# Minibinder design against a Streptomyces deazaflavin-dependent nitroreductase

The target is a deazaflavin-dependent nitroreductase from Streptomyces.

Target sequence: MAGVLRRDLLLTTRGRKSGLLRRAALAYVRDEDAYVLTASNAGADRHPVWYLNMLATPEVTLQVGAATFPATARPATEAESARLWPEVVAAMPSYAAYRTATTREIPLVLVTPTGRAS

Starting binder sequence: MKKIEIILNVYKDSKDFRKVNVFLNLGGGIKRIQMKVKKKLSEKQILKDVKEYLKKKGYEVIDSFFNYYYEYQ

Computed backbone of the complex, before any changes:
């Protein structure tokens, strides 16, 4: 019997104030060719820094396993969020409590590859 | 020793401790190690402790990124 299956990736964003590259490790699920990230900040009322960075500069880099490739990030639409949230909670059950613990909506982010892995 | 970068996700976990997920970028994949650290430890002390632990495991940390998942950023 397998335990909790968790898949993590590395997201590289450009800091919106500093201009320096930032790297975050994030759990994800898949939706077709997209990687679905959750901007939960552990239930806090503030968005995580990586989310703010990607809103300012949606051109990002993903590392998934050994593959590193450019991608573009965008917030999920309302319809996409409704469809994907159950899959996110299934993969990361602790996230269910985050939505009820905060007054803000927790965005999902779709990150789609745009180029070849290097 | 293998040279790696690490990513540290720091969470609120309990009144006296924080959960820290340390992600090792191994080049061929990403390995996660979960740790608890005393809440009062500084970023510098957390990094020092993690580097010492990883050195015993054969890794030299050459770059690090901290991410805080809580109300402070």
């Amino acid at each position: 019997m397998a335990g909790v299956l968790r898949r993590d990736l590395l997201l590289t964003t450009r800091g919106r104030k500093s201009g320096l590259l930032r790297r975050a490790a994030l759990a994800y699920v898949r939706d077709e060719d997209a990687y679905v990230l959750t901007a939960s900040n552990a239930g806090a009322d503030r968005h995580p820094v990586w989310y703010l960075n990607m809103l300012a500069t949606p051109e990002v880099t993903l590392q998934v396993g050994a593959a590193t490739f450019p991608a573009t990030a965008r917030p999920a639409t309302e319809a996409e969020s409704a469809r994907l949230w159950p899959e996110v909670v299934a993969a990361m059950p602790s996230y269910a409590a985050y939505r009820t613990a905060t007054t803000r909506e927790i965005p999902l982010v779709l990150v789609t590859p745009t180029g070849r892995a290097s | 020793m293998k040279k790696i970068e690490i990513i540290l996700n720091v969470y609120k976990d309990s009144k006296d401790f924080r959960k820290v997920n340390v992600f090792l970028n191994l080049g061929g994949g990403i390995k996660r190690i979960q740790m608890k650290v005393k809440k009062k430890l500084s970023e510098k002390q957390i990094l020092k402790d993690v580097k010492e632990y990883l050195k015993k495991k054969g890794y030299e940390v050459i770059d690090s990124f901290f991410n805080y998942y809580y109300e402070y950023q």

All structures and outcomes here are predictions from a structural model, plausible but untested by experiment.

## Design 1

What happens with tryptophan in place of Ile7, on the binder's first strand?

Predicted binding is far weaker than for the starting design, which remains the baseline. Ile7 nestles against target Leu10, Arg23, Ala24 and Ala25, whereas the tryptophan variant cannot be placed reliably. The indole is probably too large for this space.

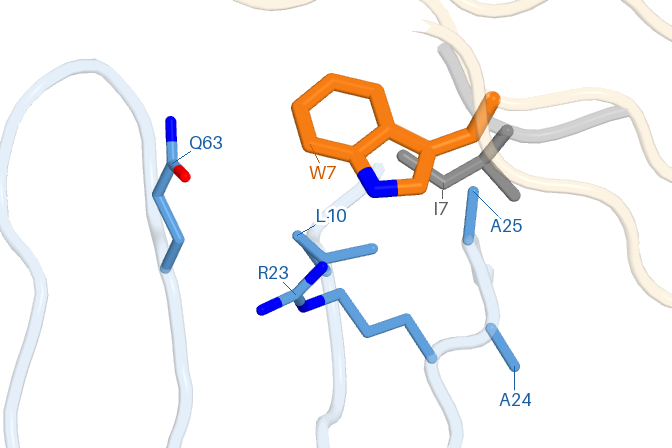
Tryptophan in place of Ile7, with the old side chain gray, the new one orange, and target Leu10, Arg23, Ala24, Ala25 and Gln63 blue. Each close-up shows one of several predicted models, with close polar atoms joined by dashes; the text goes by what most predictions agree on, which may be fewer bonds.

## Design 2

How does the binder fare with glutamate in place of Tyr69, on its fifth strand?

Expected affinity is about the same, so the baseline stands. The tyrosine's contact with target Asn41 disappears, as does the hydrogen bond from binder Asn9 to the backbone of target Ala25. The contacts do not explain why these losses are tolerated.

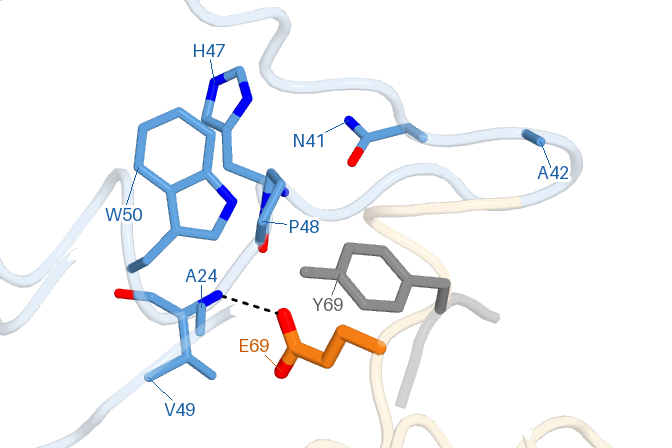
Glutamate in place of Tyr69, with target residues including Asn41, Ala42 and Pro48.

## Design 3

What does leucine in place of Gly28, in a binder loop, do?

Predicted binding hardly changes, and glycine stays. Both residues only graze target Gly65 and Ala66, so the added hydrophobic side chain apparently finds little to grip.

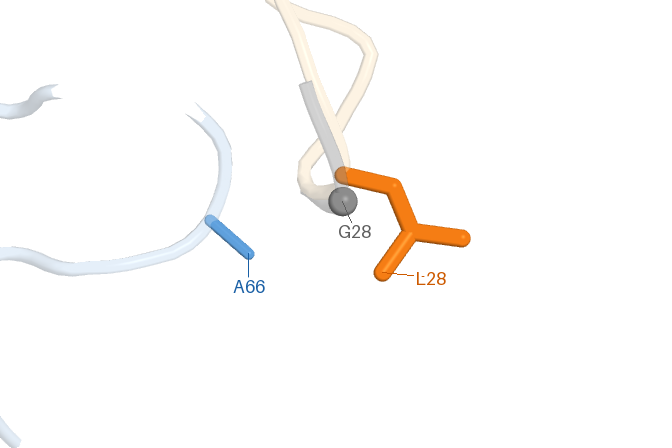
Leucine in place of Gly28, near target Ala66.

## Design 4

What is the effect of tryptophan in place of Ile30, on the binder's third strand?

This substitution is expected to reduce affinity sharply and is dropped. Ile30 lies against target Leu9 and Leu10, a natural match of aliphatic side chains. With tryptophan, the model finds no dependable arrangement of the complex, perhaps because the ring cannot fit.

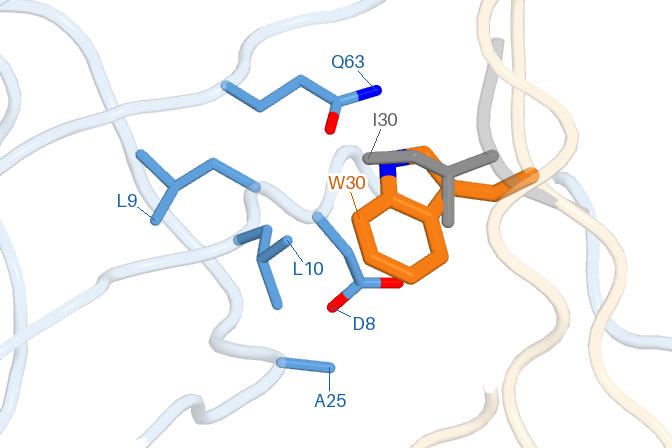
Tryptophan in place of Ile30, with target Asp8, Leu9, Leu10, Ala25 and Gln63.

## Design 5

What about tyrosine in place of the binder's Ile30?

Predicted binding is weaker, so the baseline keeps isoleucine. Tyrosine still meets target Leu10 but trades Leu9 for Asp8, a charged and probably poorer partner for its ring. Together with tryptophan, this suggests that the site prefers a compact aliphatic group to an aromatic one.

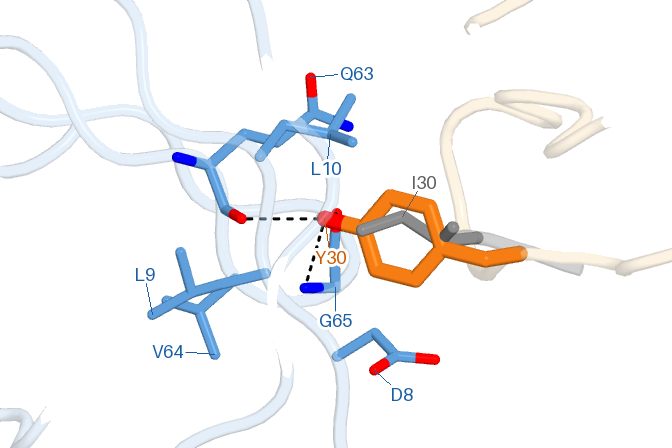
Tyrosine in place of Ile30, with target residues including Asp8, Leu9 and Leu10.

## Design 6

How does serine in place of Gly28, in the binder loop, compare?

It is expected to enhance affinity, and this design becomes the baseline. Serine, like glycine, only skims target Gly65 and Ala66, so the contacts do not explain the gain. A small polar residue may steady the loop while suiting its surroundings better than leucine does.

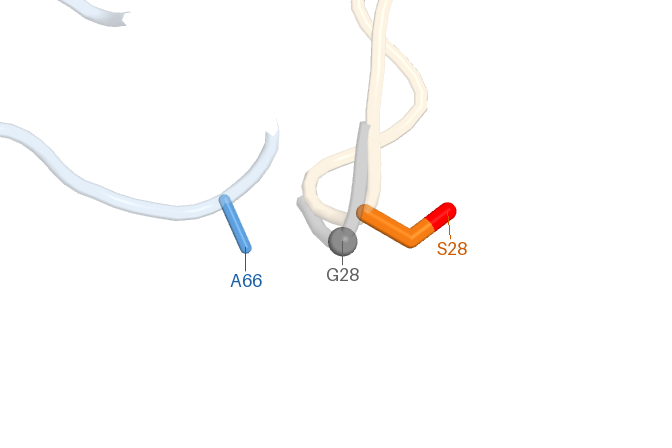
Serine in place of Gly28, near target Ala66.

## Design 7

What follows from arginine in place of Tyr72, in the binder's C-terminal loop?

Predicted affinity stays level with the Ser28 baseline, and arginine is not adopted. Tyr72 rests against target Ala101, while arginine finds no lasting partner. Binder Tyr70 also loses touch with target Ala44, suggesting that neither contact contributes much.

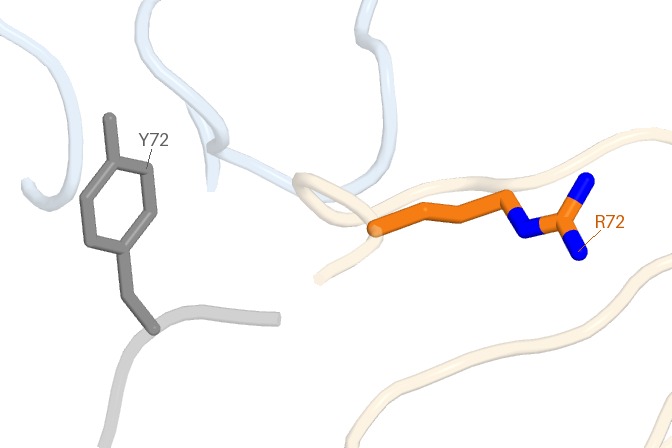
Arginine in place of Tyr72, with the old binder overlaid on the new pose and no target residue close enough to draw.

## Design 8

Does phenylalanine in place of Asn21, on the binder's second strand, alter predicted binding?

It makes no appreciable difference to the prediction, and Asn21 stays. Neither side chain engages the target consistently, so the ring presumably has no target surface to cover.

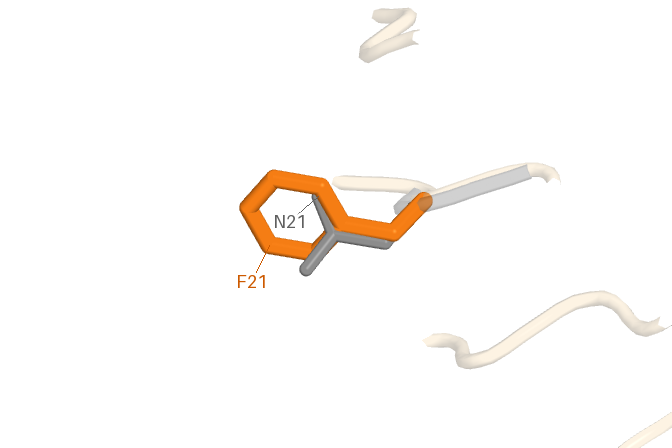
Phenylalanine in place of Asn21, with no target residue near enough to show.

## Design 9

What happens with histidine in place of the binder's Tyr72?

Affinity is expected to stay much the same, leaving the baseline unchanged. Tyrosine's contact with target Ala101 gives way to a faint brush with Ala42 and Ala101, another sign that this position adds little.

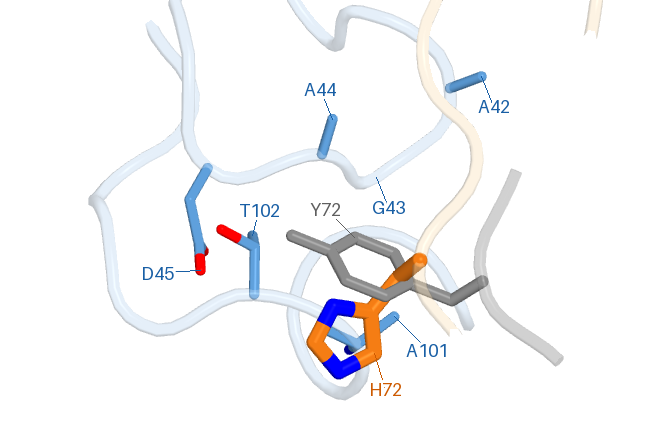
Histidine in place of Tyr72, with target residues including Ala42, Ala44 and Ala101.

## Design 10

How does the binder respond to leucine in place of Ile7?

Predicted binding is weaker, and Ile7 is retained. Leucine reaches target Leu10, Arg23 and Ala24 but misses Ala25. Elsewhere, binder Glu5 loses its packing against target Arg23, and target Arg22 loses both its contact with binder Phe65 and its hydrogen bond to the backbone of binder Phe66. Leucine and isoleucine are the same size, so the position of the branch probably matters.

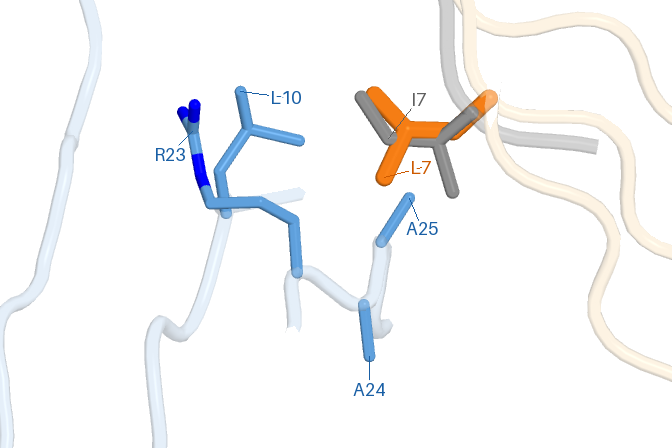
Leucine in place of Ile7, with target Leu10, Arg23, Ala24 and Ala25.

## Design 11

And what of valine in place of the binder's Ile7?

Predicted binding is essentially unchanged, so the baseline keeps isoleucine. Valine gives up target Leu10 but holds Arg23, Ala24 and Ala25. Like isoleucine, it branches at the beta carbon, a shape that suits strands and may matter more here than reach.

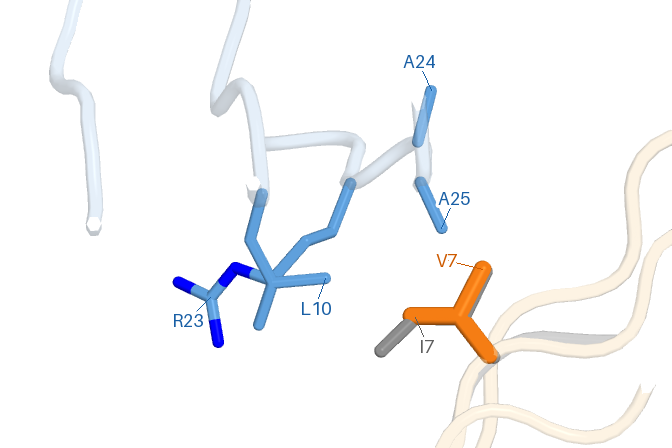
Valine in place of Ile7, with target Leu10, Arg23, Ala24 and Ala25.

## Design 12

What does tryptophan in place of Phe65, on the binder's fifth strand, do?

Expected affinity holds steady, and the substitution is not kept. The larger ring preserves contact with target Arg22 and Arg23 and adds Leu21, but binder Ile7 loses contact with target Arg23. The gain and loss may cancel.

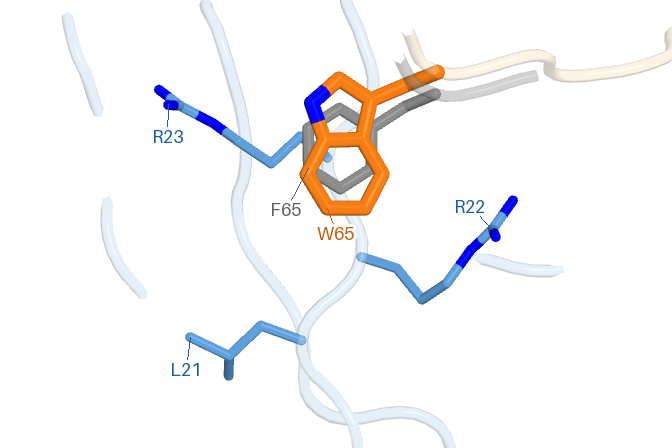
Tryptophan in place of Phe65, with target Leu21, Arg22 and Arg23.

## Design 13

What is the effect of glycine in place of Tyr70, in the binder's C-terminal loop?

Predicted binding is stronger, and Gly70 joins Ser28 in the baseline. Where tyrosine leans on target Ala44, glycine uses its backbone to hydrogen-bond with target Asn41, including a backbone-to-backbone bond. Binder Tyr69 also gains contact with target Pro48. Glycine's small size and conformational freedom probably let the chain settle against this target loop.

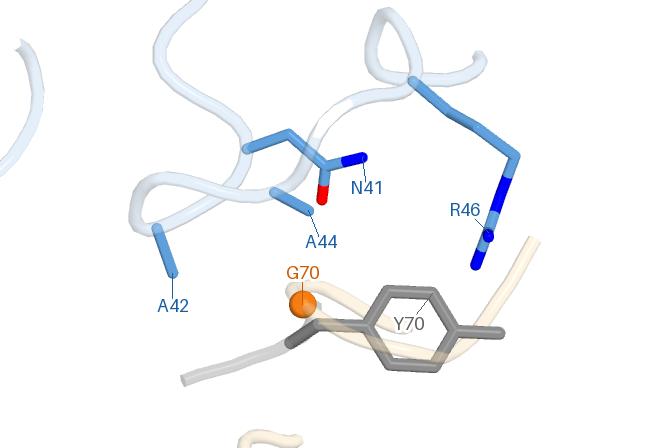
Glycine in place of Tyr70, with target Asn41, Ala42, Ala44 and Arg46.

## Design 14

With Gly70 in the binder, how does valine in place of Ile7 fare?

Predicted affinity is again about the same, and isoleucine stays. Valine loses target Leu10 while keeping Arg23, Ala24 and Ala25, so the altered loop does not seem to change what this position needs.

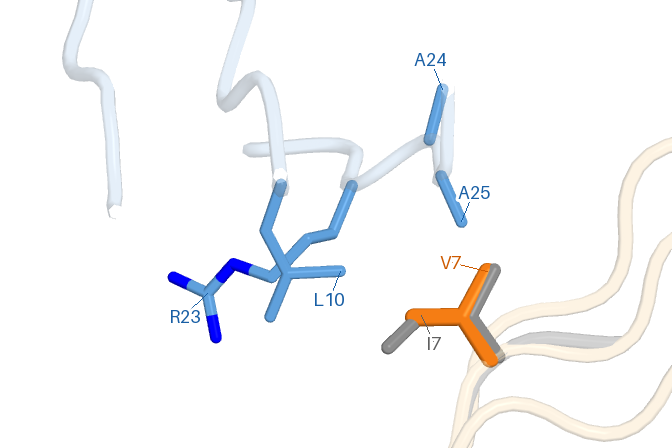
Valine in place of Ile7, beside target Leu10, Arg23, Ala24 and Ala25.

## Design 15

What comes of asparagine in place of the binder's Tyr72?

No real change in affinity is expected, and the baseline stands. Tyr72 now has no stable target partner, and asparagine only brushes target Asp45 and Arg46, apparently too lightly to matter.

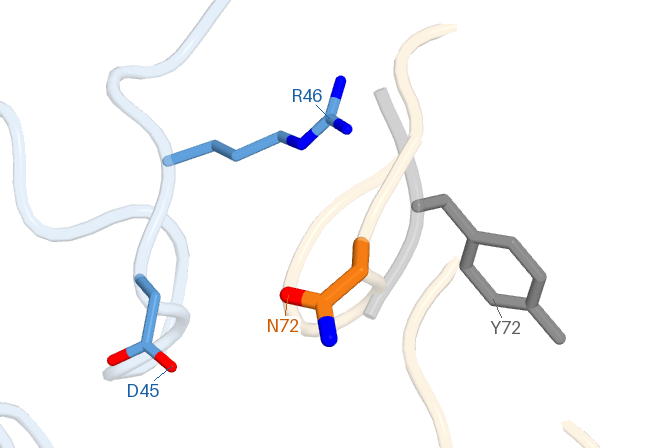
Asparagine in place of Tyr72, near target Asp45 and Arg46, with the old binder overlaid on the new pose.

## Design 16

How does leucine in place of the binder's Gly70 compare?

It is expected to reduce affinity, so glycine is retained. Leucine touches target Asn41 and Ala44 and keeps a hydrogen bond from its backbone to Asn41, but the backbone-to-backbone bond is gone. Binder Tyr11 and Tyr69 also lose contact with target Ala42 and Asn41, respectively. As with tyrosine, a bulky side chain seems to hinder the fit of the backbones.

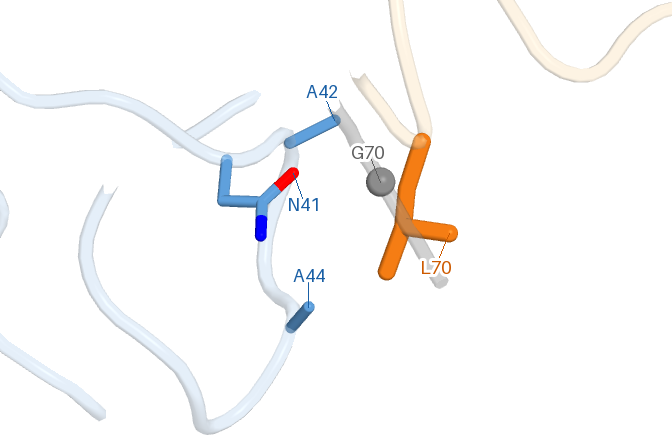
Leucine in place of Gly70, with target Asn41, Ala42 and Ala44.

## Design 17

On the Gly70 baseline, what does phenylalanine in place of the binder's Asn21 do?

Predicted binding is much as before, and Asn21 remains. Once more, neither residue makes a lasting contact with the target, which suggests that the position lies outside the interface.

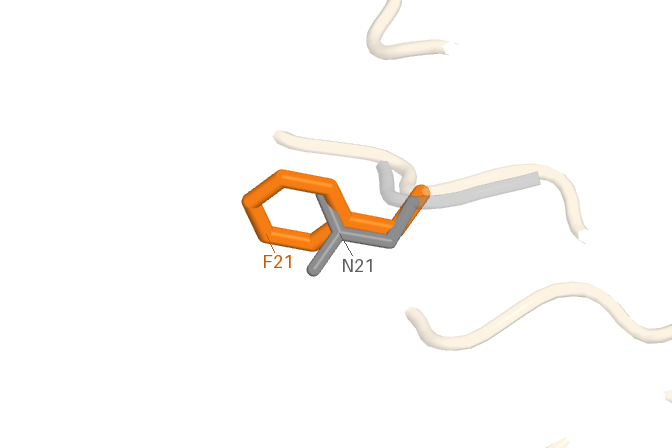
Phenylalanine in place of Asn21, with no target residue close enough to draw.

## Design 18

What happens with asparagine in place of the binder's Ile7?

Predicted binding weakens, and the substitution is dropped. Isoleucine's close contacts with target Leu10, Arg23, Ala24 and Ala25 all become glancing. A polar amide without a beta branch probably fills this largely nonpolar patch poorly.

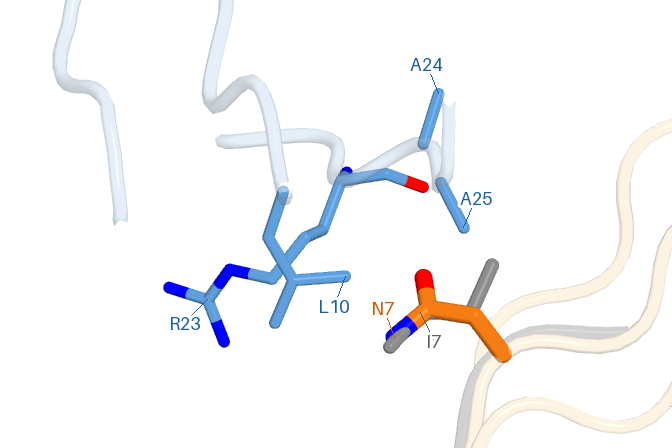
Asparagine in place of Ile7, with target Leu10, Arg23, Ala24 and Ala25.

## Design 19

What follows from arginine in place of Phe23, on the binder's second strand?

Predicted binding is far weaker, so phenylalanine stays. Its ring lies against target Asp8 and Ala25. The new arginine keeps the Ala25 contact and forms a salt bridge with Asp8, but brings its positive charge close to target Arg6. Binder Ile30 gains contact with target Asp8, while binder Glu5 loses its packing against target Arg23. Repulsion and the missing ring probably outweigh the salt bridge.

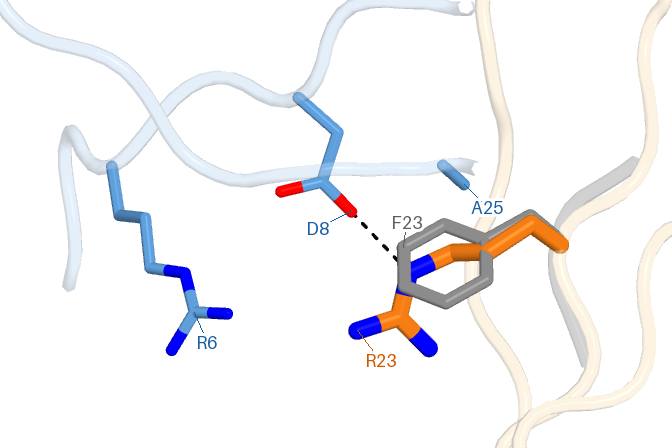
Arginine in place of Phe23, with target Arg6, Asp8 and Ala25.

## What the target wants from a binder

The best overall is design 13, with serine in place of Gly28 and glycine in place of Tyr70. Its predicted binding is far stronger than that of the starting design, and its interface is modelled with confidence.

Final binder sequence: MKKIEIILNVYKDSKDFRKVNVFLNLGSGIKRIQMKVKKKLSEKQILKDVKEYLKKKGYEVIDSFFNYYGEYQ

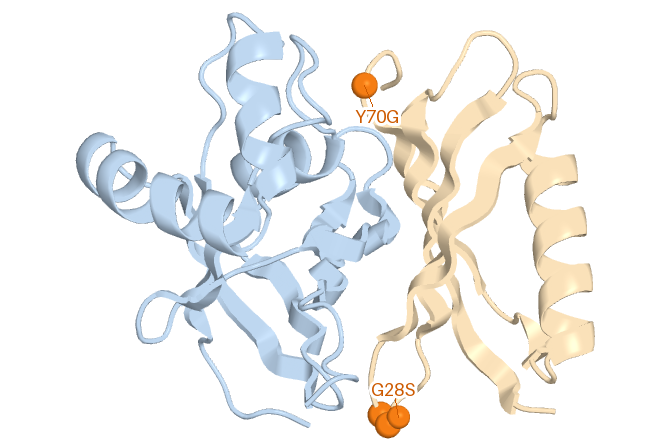
The whole final complex, with the target pale blue, the binder pale orange and the side chains that differ from the start as orange spheres.

The predictions favor a binder whose strands lie along target Arg22 to Ala25 and cover Leu9 and Leu10. Binder position 7 does best with a beta-branched hydrophobic residue, isoleucine or valine. Position 30 favors isoleucine over aromatics, and position 23 favors phenylalanine over arginine. Position 65 accepts either phenylalanine or tryptophan against target Arg22 and Arg23.

Polar contacts surround this core, although no substitution tests them directly. Binder Glu5 forms a salt bridge with target Arg23, binder Asn9 and Asn67 hydrogen-bond to the target backbone, and binder Asn25 hydrogen-bonds to target Gln63.

In the binder's loops, the predictions favor serine at position 28 and glycine at position 70, where the backbone pairs with target Asn41. The substitutions tried at binder positions 21, 69 and 72 make little difference. The predictions argue against large rings at positions 7 and 30, leucine or asparagine at 7, bulk at 70, and an arginine at 23 that sits close to target Arg6.